Researcher: The starting design is a 69-residue minibinder against a YCII-related domain-containing protein from Sphingobacteriales bacterium UPWRP_1.

The target sequence is: MLTTNPKINFTHEGTAMAVTPDYINAQIAKMKTYTLLLLKSGPNRGNYTNDELNNLQAGHLKHIFEMKLSGKLSIVGPLLSNGNLRGIGIFNASEEEVTQLMAEDPSVKAGLLTVETHPWLGLPGDALPE

The starting binder is: MTAYERSKEILAVVRQIQRLGDPAYNEDLAAILFLVQGFLWFGDDEDDAPVQEAYRKLQALVERVRRAQ

This is the structural model for those sequences.
């Protein structure tokens, strides 16, 4: 635990803040539990025609953006690297709710992707910079 | 060059064209992005047809952009 006397050190808040022990403690105190979704390669990859894959992708993206508009999903996207892990998502929802939401994803139903979740500490309000 | 490396190159050029801010290119950019993302979500090194198609579409779009400059 990083500790200082924060009231003494904040008399200069009108300038750029340094990364002090008080600043760090204030940040970690704000962290809350979210759910990290890992979407991995599923068992039925290679079972579909190109037209079927296009339809499944359209449904996958629709489901993703519906979850974003509802406020449950924030950061999401596929990896640009080869491997079993295909993409990630950060949810403001329990692992149980995320599992239920992802069960309705057409790509998960089709066995193209599988779902793995982890509880994850994040800072509320974090966003990808422009 | 792997399909993943080619995907990164396609995305970089897409970003350059997006910065032009010209809506005349939006439909072509959307088609290219849909193909690349389909590969990233569902494809692999052996099933890179969507990246090959995206690359073909990008080449045609780049030529169109060059003629308009």
């Amino acid at each position: 635990m990083l500790t200082t006397n924060p009231k003494i050190n904040f008399t200069h808040e009108g300038t750029a803040m340094a990364v002090t022990p008080d600043y760090i403690n204030a940040q970690i105190a704000k962290m809350k539990t979210y759910t990290l979704l890992l979407l991995k390669s599923g068992p039925n990859r290679g079972n579909y025609t190109n037209d079927e894959l296009n339809n499944l992708q359209a449904g996958h993206l629709k489901h993703i953006f519906e979850m974003k508009l509802s406020g449950k999903l924030s950061i999401v996207g596929p990896l640009l690297s080869n491997g079993n892990l295909r993409g990630i998502g950060i949810f403001n929802a329990s692992e149980e709710e995320v599992t239920q939401l992802m069960a309705e994803d057409p790509s998960v139903k089709a066995g193209l992707l599988t779902v793995e979740t982890h509880p994850w500490l994040g800072l509320p309000g974090d966003a990808l910079p422009e | 060059m792997t399909a993943y490396e080619r995907s990164k190159e396609i995305l970089a050029v897409v970003r350059q064209i997006q910065r032009l801010g010209d809506p005349a290119y939006n439909e072509d950019l959307a088609a290219i992005l849909f193909l690349v993302q389909g590969f990233l979500w569902f494809g692999d090194d052996e099933d890179d047809a969507p990246v090959q198609e995206a690359y073909r579409k990008l080449q045609a779009l780049v030529e169109r952009v060059r003629r308009a400059q």

How does it sit?

Modeller: The binder's second helix lays Phe34, Leu40, Trp41 and Phe42 against the target, with nearby backbone hydrogen-bonding to target Arg45 and Arg86. From its first helix, Tyr4, Lys8 and Leu11 meet the target loop from Leu80 to Asn82. All structures and outcomes here are computed, so experiments could show something different.

Researcher: The first step takes Gln37 to Arg and Phe42 to Gln. Gln37 grazes target Gln57 and Leu61, while Phe42 nestles among target Leu56, Gln57, His60, Ser107, Leu112 and Leu113. What is the consequence?

Modeller: Greatly reduced predicted binding. Of that pocket, Gln42 keeps only Gln57 and Leu112, and Arg37 makes just glancing contact. A polar amide probably fills the leucine-lined site poorly, though either mutation could contribute.

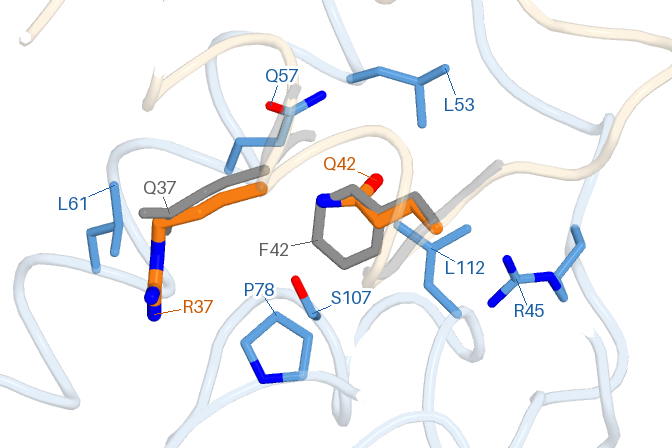
Phe42 to Gln and Gln37 to Arg near target Gln57, Pro78 and Leu112, with old side chains gray, new ones orange and target residues blue. In every panel, a dashed line is a polar contact in that particular model; the discussion ignores those that don't recur across predictions.

Researcher: Does Phe39 to Pro with Asp45 to Glu improve binding? Phe39's backbone hydrogen-bonds to target Arg86, and Asp45 to target Asn82.

Modeller: No, it is predicted to bind worse. Pro39 keeps its bond, but Glu45 only brushes Asn82, and binder Trp41 loses target Arg86 and Gly87. Proline may strain the helix, or the longer acid may fit poorly.

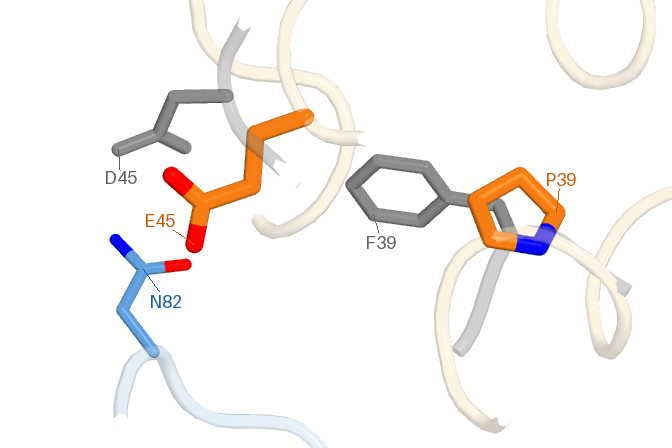
Asp45 to Glu and Phe39 to Pro, with target Asn82.

Researcher: Now Trp41 to Met and Phe42 to Glu. Beside Phe42's pocket, Trp41 spans target Leu39, His60, Ile64, Gly77, Pro78, Arg86, Gly87 and Leu113. Gain, loss or neutral?

Modeller: A predicted loss. Met41 covers less surface, and several backbone bonds to target Arg86 disappear. Glu42 hydrogen-bonds to target Gln57 and Ser107, and binder Asp45 gains a salt bridge to Arg86, but these apparently cannot replace the aromatic rings.

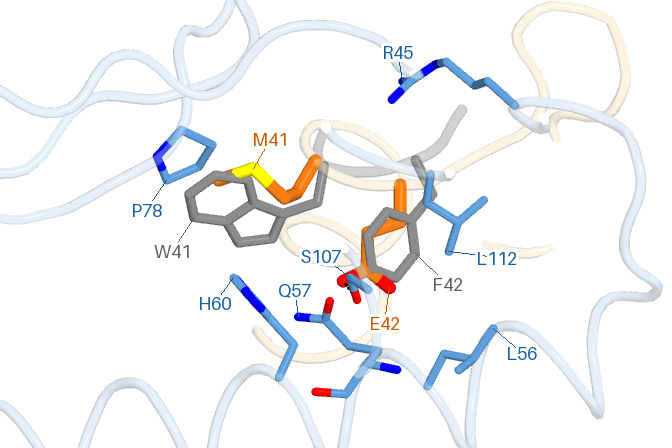
Trp41 to Met and Phe42 to Glu, with target Gln57, His60, Pro78 and Ser107.

Researcher: What follows from Lys8 to Arg and Asp47 to Asn? Lys8 rests on target Leu80, and Asp47 has no lasting contact.

Modeller: Enhanced binding in the model, making this the baseline. Arg8 still rests on Leu80 and also hydrogen-bonds to its backbone, plausibly through the guanidinium group's longer reach. Asn47 stays clear of the target, though removing a charge could matter too.

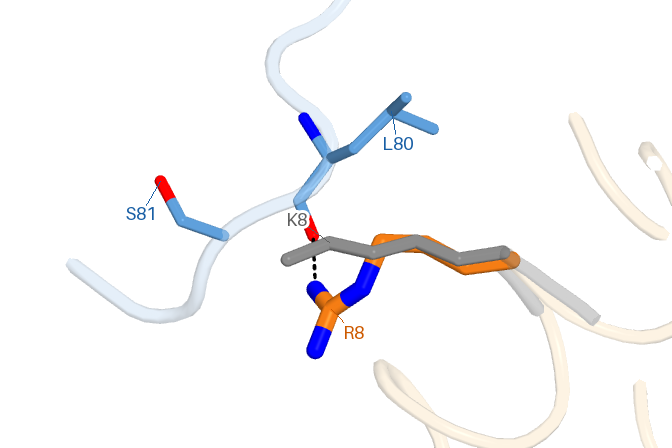
Lys8 to Arg beside target Leu80 and Ser81.

Researcher: Does Trp41 to Met with Phe42 to Ser help? The rings lie against target Pro78 and Leu112 respectively, and share His60.

Modeller: No, predicted binding is far worse. Met41 misses target Gly77 and Gly87, and Ser42 hardly reaches the pocket walls. Serine presumably leaves a hollow, and new hydrogen bonds from binder Asp45 and Asn47 do not compensate.

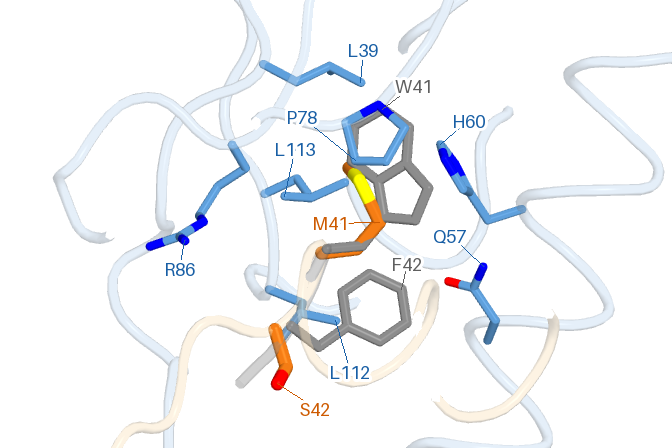
Trp41 to Met and Phe42 to Ser, with target His60, Pro78, Arg86 and Leu112.

Researcher: How would you label Phe34 to Lys with Trp41 to Tyr? Phe34 covers target Asn54, Gln57, Ala58 and Leu61, and Trp41 the patch around target Pro78.

Modeller: A computed loss. Lys34 has only a backbone bond to Gln57, and Tyr41 gives up target His60, Gly77 and Gly87. Both cover less surface, so this step cannot separate their effects.

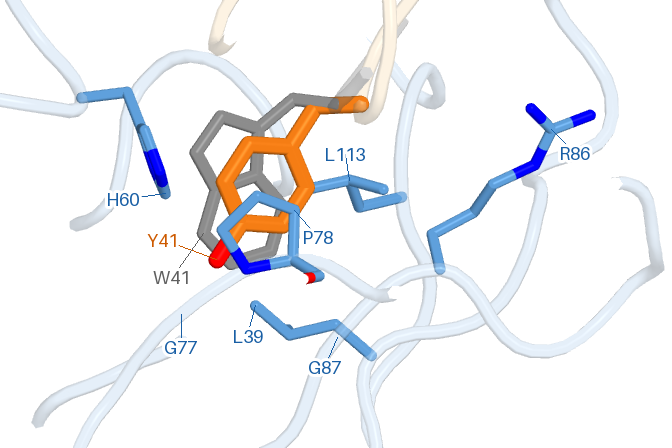
Trp41 to Tyr among target Leu39, His60, Pro78 and Arg86.

Researcher: What about Ser7 to Ala and Gln37 to Met? Ser7 has no regular target partner, and Gln37 skims target Gln57 and Leu61.

Modeller: Enhanced predicted binding, and both mutations join the baseline. Met37 settles against target Pro78 and binder Phe42 reaches target Leu53, although some backbone bonds to target Arg86 go. Methionine likely suits the nonpolar proline ring, while Ala7, still out of contact, may steady its helix.

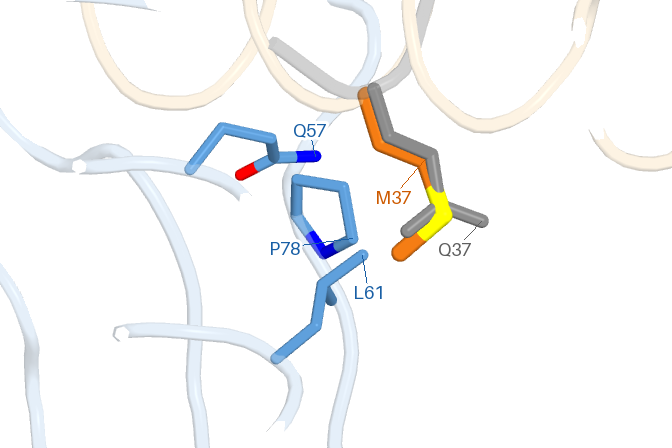
Gln37 to Met near target Gln57, Leu61 and Pro78.

Researcher: Is binding better with Phe34 to Val and Gly38 to Phe? Phe34 lies along the target helix from Asn54 to Leu61, and Gly38 just brushes its Gln57.

Modeller: No, it is predicted to be much worse. Val34 retains only the backbone bond to Gln57. Phe38 meets target Leu53, Asn54 and Gln57, but binder Met37 loses Pro78 and Phe42 loses Leu53. The relocated ring seems a poor substitute and may crowd its neighbours.

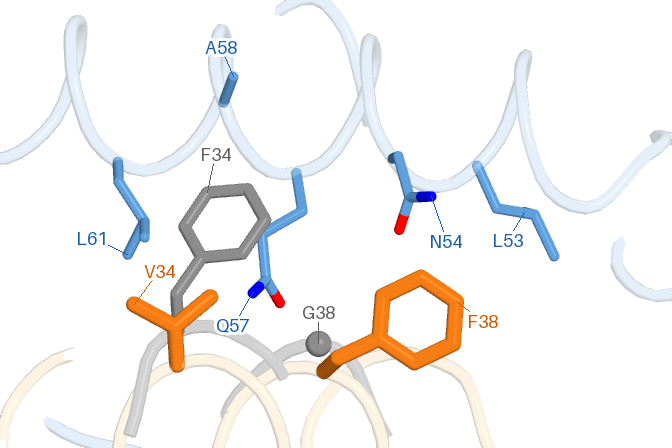
Phe34 to Val and Gly38 to Phe along target Leu53, Asn54, Gln57 and Leu61.

Researcher: Take Arg8 to Lys with Trp41 to Tyr. Arg8 bonds to target Leu80's backbone, and Trp41 reaches target Leu39, His60, Gly77, Pro78, Arg86 and Gly87. Which label?

Modeller: Neutral in the predictions, so the baseline stays. Lys8 loses the hydrogen bond, while Tyr41 holds His60 and Pro78. Apparently neither that bond nor tryptophan's larger ring is essential here. That points toward Lys34 in the earlier tyrosine variant, although the baseline differed.

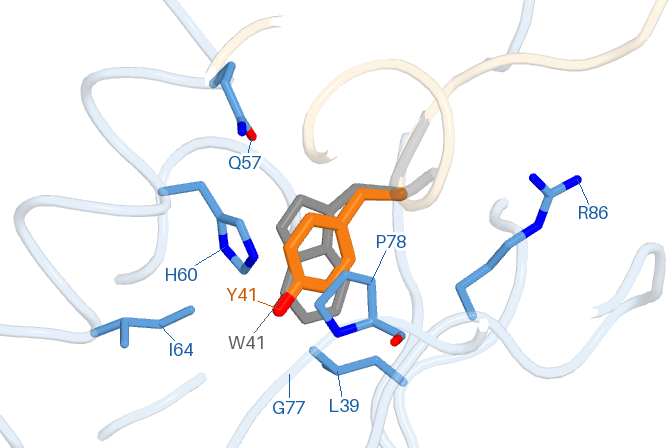
Trp41 to Tyr near target His60, Pro78 and Arg86.

Researcher: What comes of Tyr4 to Gln and Ala49 to Leu? Tyr4 touches target Ser81 and hydrogen-bonds to target Asn82 and Arg86. Ala49 grazes target Asn50.

Modeller: Essentially unaltered predicted binding, and neither is kept. Gln4 lies against Asn82 and bonds to target Leu80's backbone, while Leu49 meets Asn50. This polar edge seems able to do without a ring.

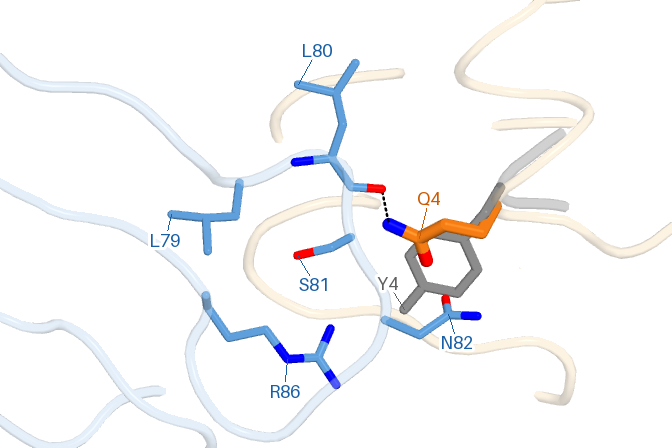
Tyr4 to Gln beside target Leu80, Asn82 and Arg86.

Researcher: Do Leu11 to Phe and Leu40 to Ile help? Both leucines touch target Leu80, and Leu40 also meets target Pro78.

Modeller: No, modelled binding falls sharply. Both replacements keep those partners, while binder Trp41 shifts toward target Leu61 and Ile64. The contacts do not explain the drop, though the added bulk or altered branching might fit badly.

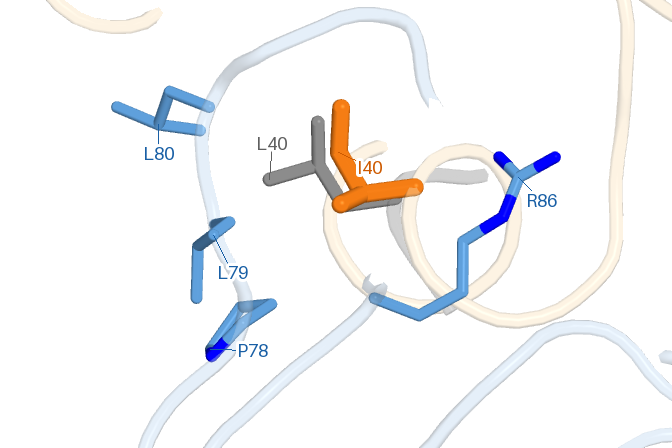
Leu40 to Ile near target Pro78, Leu80 and Arg86.

Researcher: How do Leu40 to Lys and Gly43 to Lys rate? Leu40 sits against target Pro78 and Leu80, and Gly43's backbone bonds to target Arg45 and Arg86.

Modeller: A large predicted loss. Lys40 leaves its nonpolar partners and lies against the similarly charged Arg86, and Lys43 keeps only the Arg45 bond. Lost hydrophobic contact and repulsion probably both count.

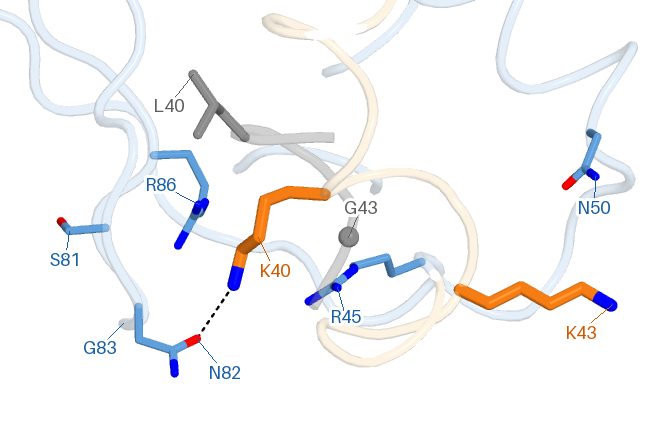
Leu40 to Lys and Gly43 to Lys near target Arg45 and Arg86, with the old binder overlaid on the new pose.

Researcher: What is the effect of Leu11 to Asp and Phe42 to Leu? Leu11 leans on target Leu80, and Phe42 fills its pocket from target Leu53 to Leu113.

Modeller: Strongly reduced binding is predicted. Asp11 loses steady contact, and Leu42 misses target Leu53, His60 and Ser107. An acid is a poor partner for Leu80, and leucine may be too small for the pocket.

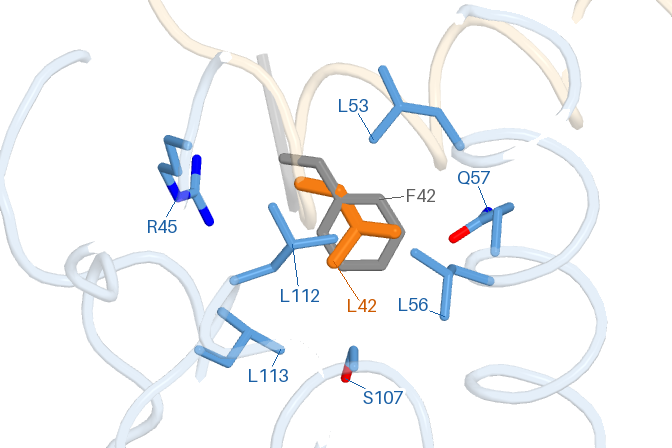
Phe42 to Leu among target Leu53, Leu56, Gln57, Leu112 and Leu113.

Researcher: Does Leu11 to Tyr with Leu35 to Met bind better? Leu11 contacts target Leu80, and Leu35 only skims target Asn54.

Modeller: No, worse by the prediction. Tyr11 still meets Leu80, Met35 has no lasting partner, and binder Met37 gains contacts. These give no clear explanation, although every variant replacing Leu11 has fared worse, always alongside another mutation.

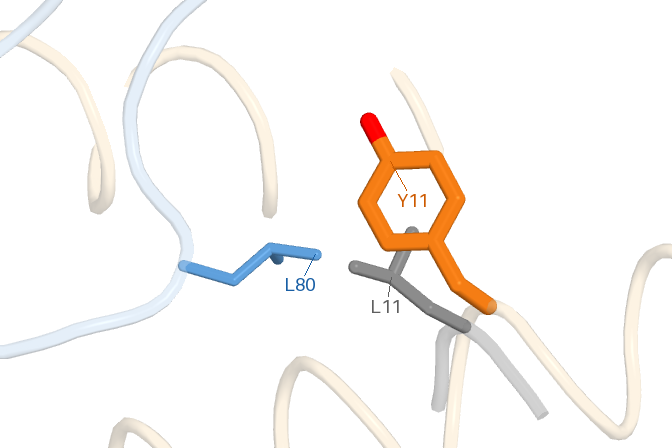
Leu11 to Tyr beside target Leu80.

Researcher: Consider Tyr4 to Arg and Gly43 to Ser. Tyr4 hydrogen-bonds to target Asn82 and Arg86, and Gly43's backbone to target Arg45 and Arg86. Gain, loss or neutral?

Modeller: A predicted gain, and the new baseline. Ser43 keeps both bonds, and Arg4 touches Asn82 despite sitting near the positive Arg86. Binder Trp41 trades target Leu39 and Gly87 for Gln57, Leu61 and Ile64. A similar shift accompanied neutral and worse outcomes, so the cause remains unclear.

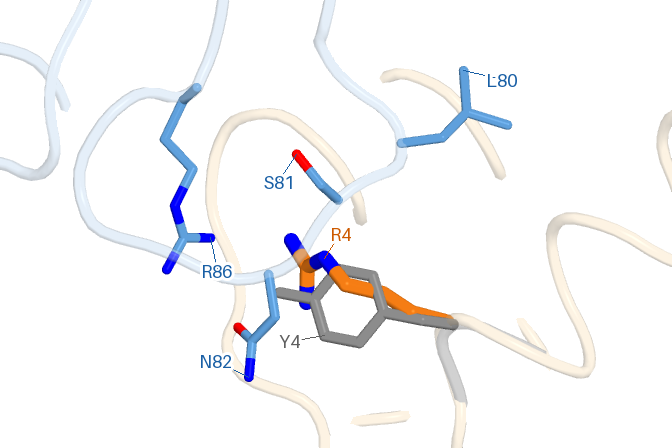
Tyr4 to Arg near target Ser81, Asn82 and Arg86.

Researcher: What results from Phe34 to Leu and Asp44 to Asn? Phe34 covers target Asn54, Gln57, Ala58 and Leu61, and Asp44 forms salt bridges with target Arg45 and Arg86.

Modeller: Much weaker predicted binding. Leu34 keeps only its backbone bond to Gln57, and uncharged Asn44 merely brushes the arginines. Losing either the flat ring or the charge pairing could be responsible.

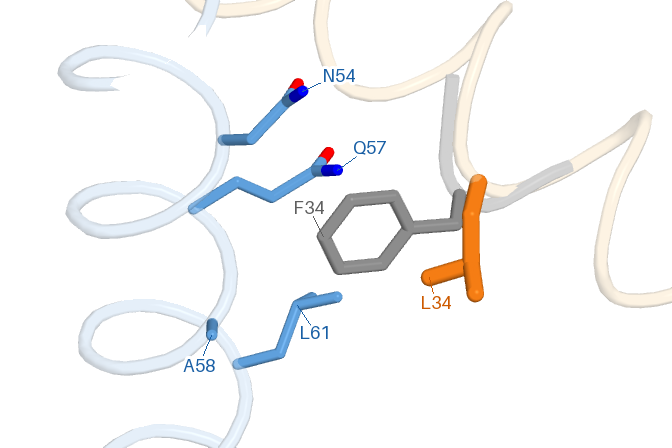
Phe34 to Leu facing target Asn54, Gln57, Ala58 and Leu61.

Researcher: Does Phe34 to Leu with Arg8 to His improve things? Phe34 has those same partners, and Arg8 bonds to target Leu80's backbone.

Modeller: No, computed binding is far worse. His8 touches Leu80 without the hydrogen bond, and Leu34 again loses its side-chain contacts. Since Lys8 gave up that bond in a neutral variant, the missing Phe34 ring is the likelier cause.

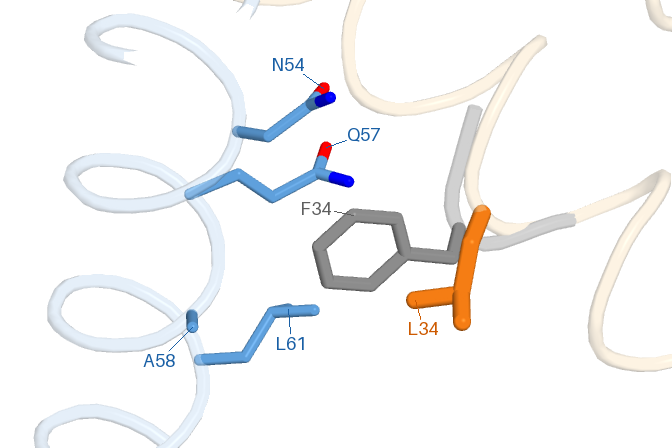
Phe34 to Leu beside target Asn54, Gln57, Ala58 and Leu61.

Researcher: Which design is best overall?

Modeller: The one carrying Tyr4 to Arg, Ser7 to Ala, Lys8 to Arg, Gln37 to Met, Gly43 to Ser and Asp47 to Asn. It is predicted to bind far better than the start, with a confidently modelled interface.

Its sequence is: MTARERAREILAVVRQIQRLGDPAYNEDLAAILFLVMGFLWFSDDENDAPVQEAYRKLQALVERVRRAQ

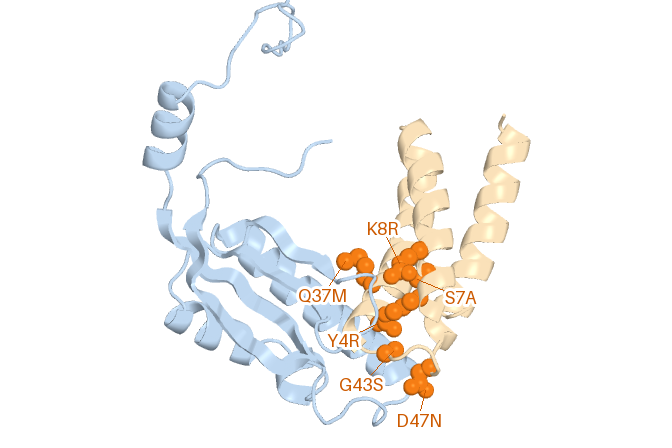
The final complex, with the target pale blue, the binder pale orange and side chains that differ from the start as orange spheres.

Researcher: So what does this target want from a binder?

Modeller: With the caution that every mutation came paired, the predictions favor an aromatic core: binder Phe34 across the target helix around Gln57, Phe42 in the pocket by target Leu56 and Leu112, and tryptophan, or possibly tyrosine, at binder position 41 against target His60 and Pro78. Around it, they favor binder Met37, Leu40 and Leu11 covering target Pro78 and Leu80.

Target Arg45 and Arg86 appear best served by a small residue at binder position 43, bonding through its backbone, and an acid at 44. Binder positions 4 and 8 accept long polar side chains, with arginine at both in the best design. The predictions argue against smaller or polar replacements at 34 and 42, lysines at 40 and 43, and rings or an acid at 11.